Student: An exposed phenylalanine on a helix stands out at this site on HypA, a hydrogenase maturation factor from Nostoc punctiforme.

The target sequence is: MHEFGITQNIVAIVTEHAKGAKVQRVLLEIGKLSAIMPDAIRFCFDICTQGTVLEGATLEILEIPGLGRCRQCGGEIYLDKPFGICNCGSVQLDLITGEELKIKEIEIEELCV

The starting antibody Fv is: VH: QLQLQESGPGLVKPSETLTLTCTVSGGSSDVYLSMDVWIRQPPGKGLEWIGHIFDSGSADYNPSLKSRVTVSVDTSKNQFSLKLNSVAATDTALYYCARMIKISPGRYGTIWGQGTLVTVSS VL: QSALTQPASVSGSPGQSITISCTGTSSDVGRYNFYSWYQQHPGKAPELMIYKVSNRPSGVSDRFSGSKSGNTASLTISGLQAEDEADYYCSSIGPNSPLVFGGGTKLTVL

How do they meet?

Tutor: All structures and binding effects here are computed, not measured. Numbering is sequential along each chain; H: and L: mark the antibody's heavy and light chains, and target residues have no prefix. That phenylalanine, Phe43, lies against H:Leu33, H:Met35 and H:Phe54, while the light chain reaches Phe4, Gln8, Ile47 and Gln50. Each variant is built on and compared with the reference, the best design so far.

Student: What does H:alanine 59 to threonine do?

Tutor: It is predicted to be harmful. This CDR-H2 alanine has no stable target contact, so contacts do not explain why the variant cannot be placed reliably.

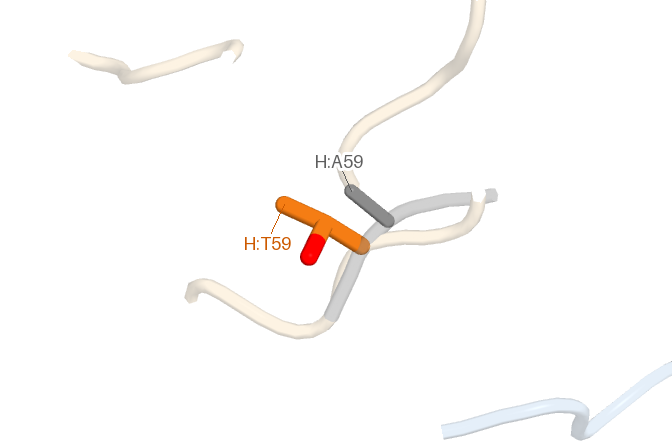
H:alanine 59 to threonine, with no target residue nearby; close-ups show old side chains gray, new ones orange and target residues blue. Each close-up shows one of several predicted models, with close polar atoms joined by dashes; a bond that most other predictions lack is treated as absent in the text.

Student: And H:methionine 35 to tryptophan, H:phenylalanine 54 to tyrosine and H:lysine 102 to asparagine?

Tutor: The calculation disfavors them, and the pose is uncertain. Larger side chains may crowd Phe43, and neutral asparagine cannot keep the lysine's salt bridge to Asp46.

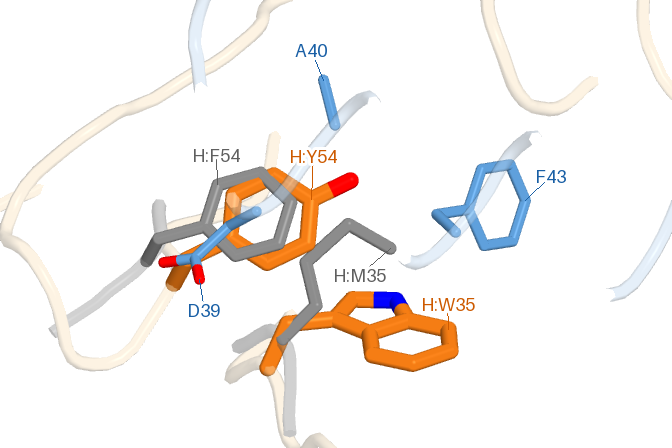
H:phenylalanine 54 to tyrosine and H:methionine 35 to tryptophan, with Asp39, Ala40 and Phe43.

Student: What about L:tyrosine 32 to serine, L:asparagine 33 to threonine and L:proline 98 to methionine?

Tutor: The predicted effect is strongly positive, and this becomes the reference. In CDR-L1, tyrosine's packing against Gln8, Cys48 and Thr52 gives way to a serine hydrogen bond with Gln50, which threonine also bonds. Methionine loses proline's Phe4 contact. The pose shifts, bringing H:Met100 and H:Lys102 onto Phe43, and no single substitution can take the credit.

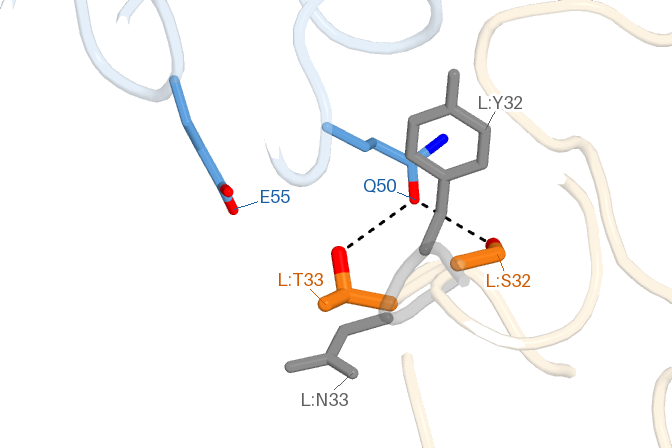
L:asparagine 33 to threonine and L:tyrosine 32 to serine, with Gln50 and Glu55.

Student: How about L:serine 32 to tyrosine, L:threonine 33 to asparagine and L:isoleucine 93 to leucine?

Tutor: That variant is inferior by the score. Tyrosine bonds Gln8 instead of Gln50, and leucine keeps Phe4 and Ile47 but loses a backbone bond to Gln50. The shifted pose also sheds heavy-chain packing on Phe4 and Phe43.

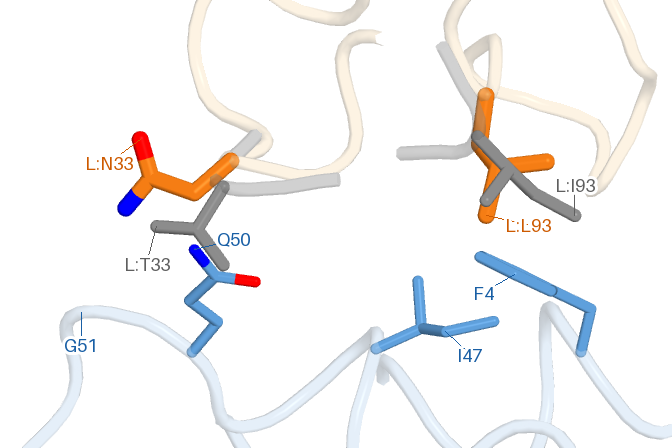
L:isoleucine 93 to leucine and L:threonine 33 to asparagine, with Phe4, Ile47 and Gln50.

Student: And H:tyrosine 108 to phenylalanine, L:isoleucine 93 to leucine and L:asparagine 96 to glycine?

Tutor: The predicted effect is negative. The CDR-H3 ring still packs but lacks the hydroxyl to bond Phe43's backbone. In CDR-L3, leucine loses Phe4, and glycine gives up most of asparagine's contact with Gln8.

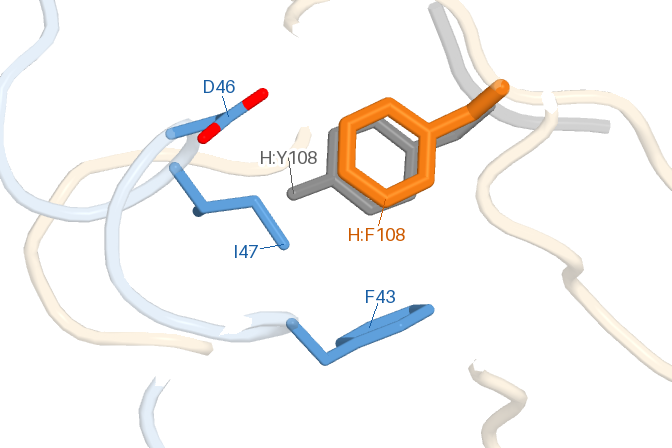
H:tyrosine 108 to phenylalanine, with Phe43, Asp46 and Ile47.

Student: What does L:serine 32 to tyrosine do alone?

Tutor: It is predicted to be harmless, ranking about level, so the reference stays. Tyrosine finds no lasting partner, and CDR-L1 loses hydrogen bonds to Gln50. A new one from L:Lys52's backbone may compensate.

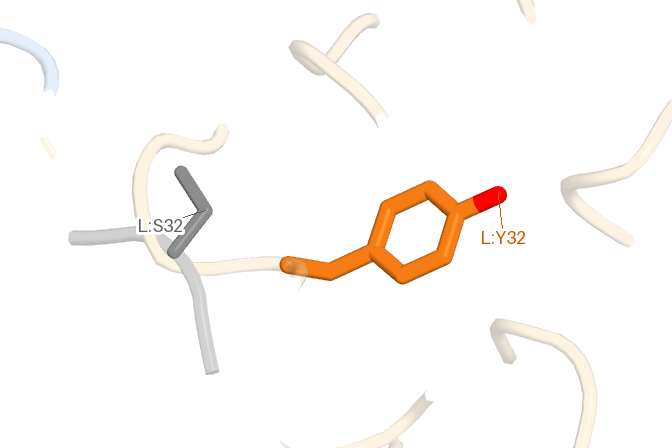
L:serine 32 to tyrosine, with no target residue close enough to draw.

Student: And H:serine 34 to phenylalanine, H:aspartate 60 to asparagine and L:threonine 33 to asparagine?

Tutor: By the model, this variant is far less likely to bind. The old residues graze Phe43, pack on His2 and bond Gln50, respectively. Bulk near Phe43 or lost charge near His2 might matter, but no dependable pose supports either guess.

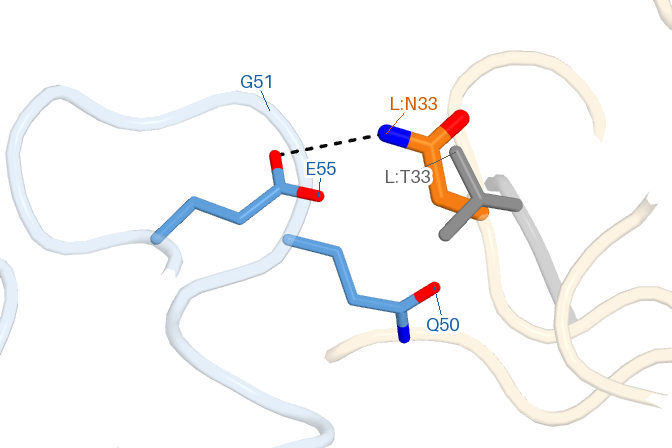
L:threonine 33 to asparagine, with Gln50, Gly51 and Glu55.

Student: What of H:aspartate 60 to leucine, H:glycine 106 to arginine and H:tyrosine 108 to histidine?

Tutor: They are strongly disfavored by the calculation, with the pose unresolved. Replacing flexible glycine may disturb its backbone bond to Asp46, histidine may cover Phe43 and Ile47 less well, and leucine removes a polar neighbor of His2.

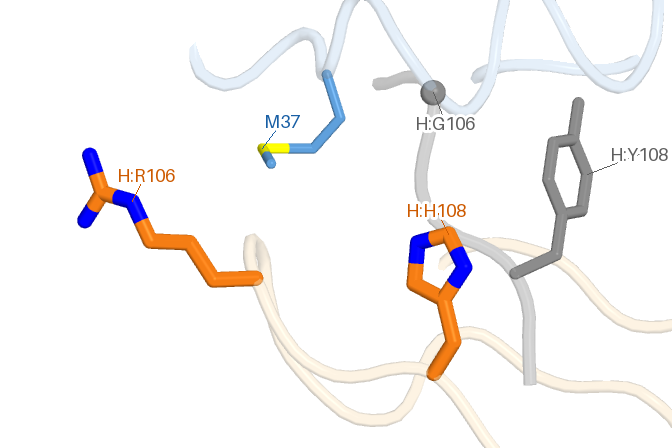
H:tyrosine 108 to histidine and H:glycine 106 to arginine, with Met37.

Student: And L:threonine 33 to leucine, L:glycine 94 to leucine and L:proline 95 to isoleucine?

Tutor: Together they are predicted to be harmful. L:Leu33 packs on Gln50 where threonine hydrogen-bonds, and L:Ile95 rests on Gln8, losing proline's contacts with Cys48 and Gln50. Greasy side chains probably suit this polar edge poorly.

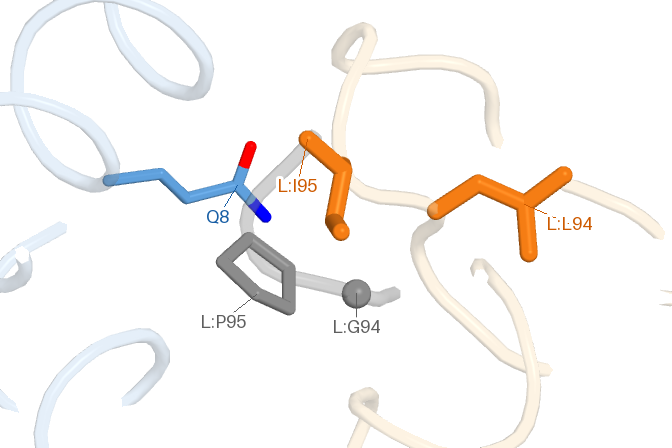
L:proline 95 to isoleucine and L:glycine 94 to leucine, with Gln8.

Student: How do H:serine 58 to arginine, H:methionine 100 to tryptophan and H:tyrosine 108 to phenylalanine fare?

Tutor: The variant is far inferior by the score and has no trustworthy pose. Serine's bond to Glu3 and methionine's packing on Phe43 may not survive larger replacements, and the tyrosine hydroxyl goes too.

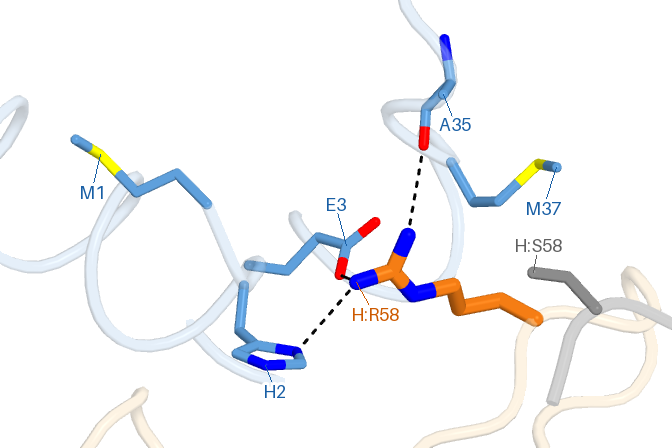
H:serine 58 to arginine, with His2, Glu3 and Met37.

Student: And H:tyrosine 108 to phenylalanine by itself?

Tutor: The predicted effect is slightly negative. Packing on Phe43, Asp46 and Ile47 survives, but the bond to Phe43's backbone disappears. The hydroxyl seems modestly useful, so the larger losses in combinations probably involve the accompanying substitutions.

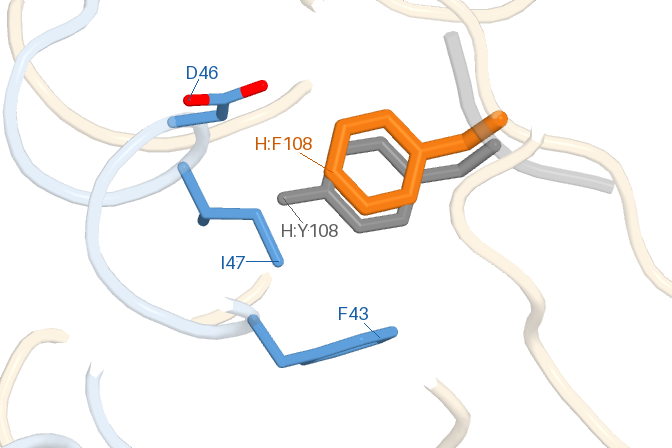
H:tyrosine 108 to phenylalanine, beside Phe43, Asp46 and Ile47.

Student: What about L:isoleucine 93 to tyrosine, L:glycine 94 to phenylalanine and L:asparagine 96 to glutamine?

Tutor: The model makes this variant less likely to bind. Tyrosine keeps Phe4 but loses Ile47 and the backbone bond to Gln50, while phenylalanine and glutamine only brush Gln8. The added bulk apparently buys little packing.

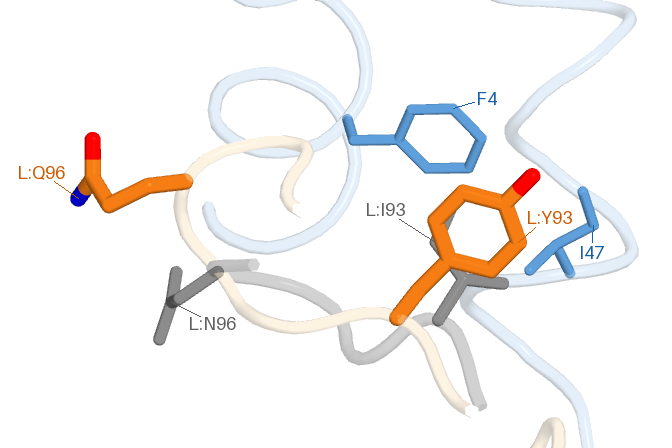
L:isoleucine 93 to tyrosine and L:asparagine 96 to glutamine, with Phe4 and Ile47.

Student: And H:isoleucine 101 to phenylalanine, H:tyrosine 108 to phenylalanine and L:glycine 94 to tyrosine?

Tutor: They are predicted to be very harmful, leaving the placement in doubt. The isoleucine and glycine scarcely reach the target, so rings there may distort their loops, compounding the lost hydroxyl.

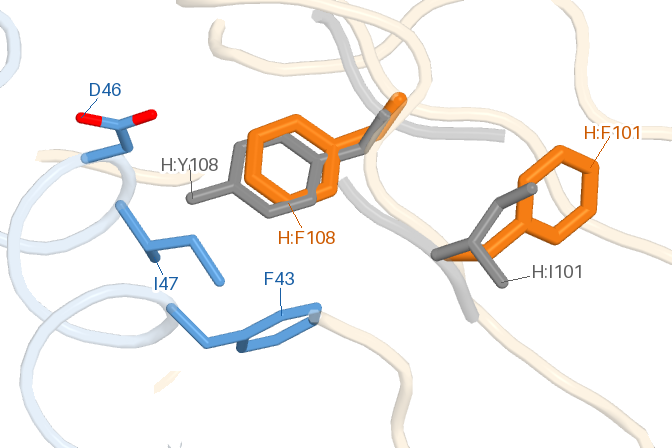
H:tyrosine 108 to phenylalanine and H:isoleucine 101 to phenylalanine, with Phe43, Asp46 and Ile47.

Student: What of L:threonine 33 to asparagine, L:isoleucine 93 to leucine and L:methionine 98 to proline?

Tutor: The calculation favors this variant, making it the reference. Leucine adds Gln8 and Cys48 to isoleucine's packing on Phe4 and Ile47, proline regains Phe4, and asparagine bonds Gln50 backbone to backbone. The first two substitutions also appear in the inferior variant with L:Tyr32 and L:Met98, so their surroundings seem to matter.

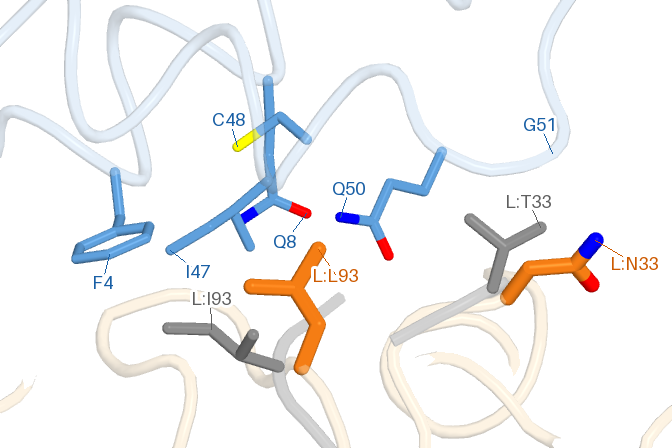
L:isoleucine 93 to leucine and L:threonine 33 to asparagine, with Phe4, Gln8, Ile47, Cys48 and Gln50.

Student: And H:proline 105 to asparagine, H:tyrosine 108 to phenylalanine and L:serine 32 to tyrosine?

Tutor: Their predicted effect is negative. H:Asn105 skims Asp46 as proline does, but H:Phe108 forfeits hydrogen bonds to Asp46 and Ile47's backbone. L:Tyr32 gains Gln8, Cys48 and Thr52, while L:Leu93 loses Gln8 and L:Lys52 loses its salt bridge to Glu55.

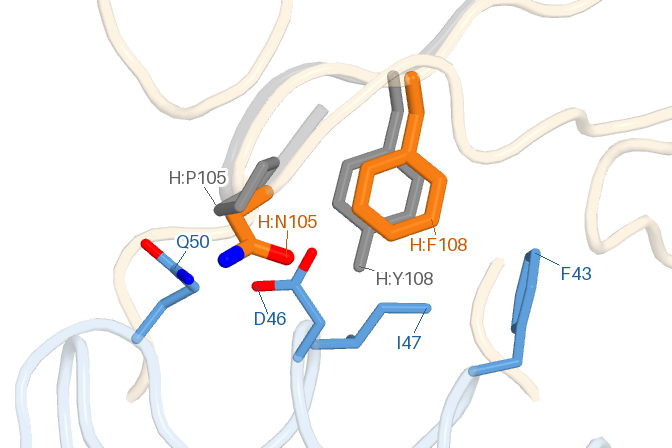
H:tyrosine 108 to phenylalanine and H:proline 105 to asparagine, with Phe43, Asp46 and Ile47.

Student: What does L:serine 97 to glycine do?

Tutor: It is predicted to be helpful and is kept. Both residues hardly reach Phe4, though H:Met100 regains Phe43. Glycine may ease the turn before L:Pro98, but its own contacts do not explain the gain.

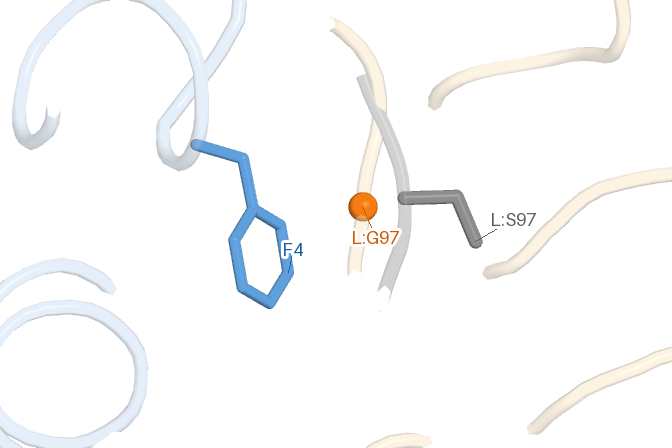
L:serine 97 to glycine, with Phe4.

Student: Which design ranks best overall?

Tutor: That last variant, which is far superior to the start by the score and has a confidently predicted interface. Its net substitutions are L:tyrosine 32 to serine, L:isoleucine 93 to leucine and L:serine 97 to glycine.

Its sequence is: VH: QLQLQESGPGLVKPSETLTLTCTVSGGSSDVYLSMDVWIRQPPGKGLEWIGHIFDSGSADYNPSLKSRVTVSVDTSKNQFSLKLNSVAATDTALYYCARMIKISPGRYGTIWGQGTLVTVSS VL: QSALTQPASVSGSPGQSITISCTGTSSDVGRSNFYSWYQQHPGKAPELMIYKVSNRPSGVSDRFSGSKSGNTASLTISGLQAEDEADYYCSSLGPNGPLVFGGGTKLTVL

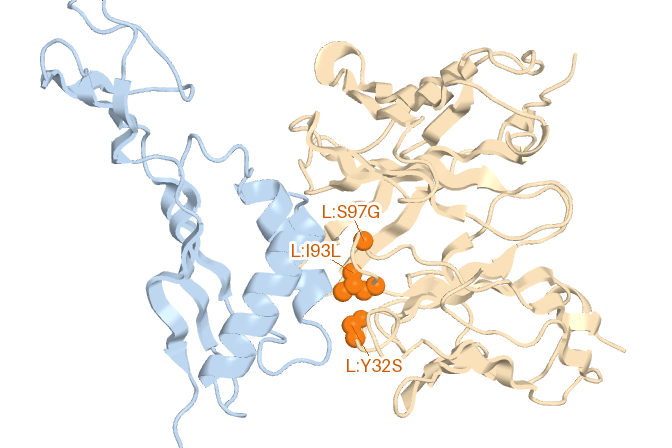
The final complex, with the target pale blue, the binder pale orange and side chains differing from the start as orange spheres.

Student: So what does this target want from a binder?

Tutor: The predictions favor hydrophobic cover for Phe43, from H:Leu33, H:Met35, H:Phe54 and H:Met100, and for Phe4, from aliphatic L:Leu93 and L:Pro98. They prefer H:Tyr108, whose ring packs on Ile47 while its hydroxyl bonds Asp46.

Around that core, the favored design keeps polar partners: H:Ser58 for Glu3, H:Asp60 for His2, H:Lys102 beside Asp46 and the L:Asn33 backbone for Gln50. It has small loop residues at H:Gly106, L:Gly94, L:Gly97 and L:Ser32, though tyrosine can be tolerated at the last.

The predictions argue against enlarging residues around Phe43, loading CDR-L3 with aromatic rings, or trading hydrogen bonds at Gln50 for greasy contacts. Those warnings rest on combined substitutions, so they apply more firmly to regions than to single positions.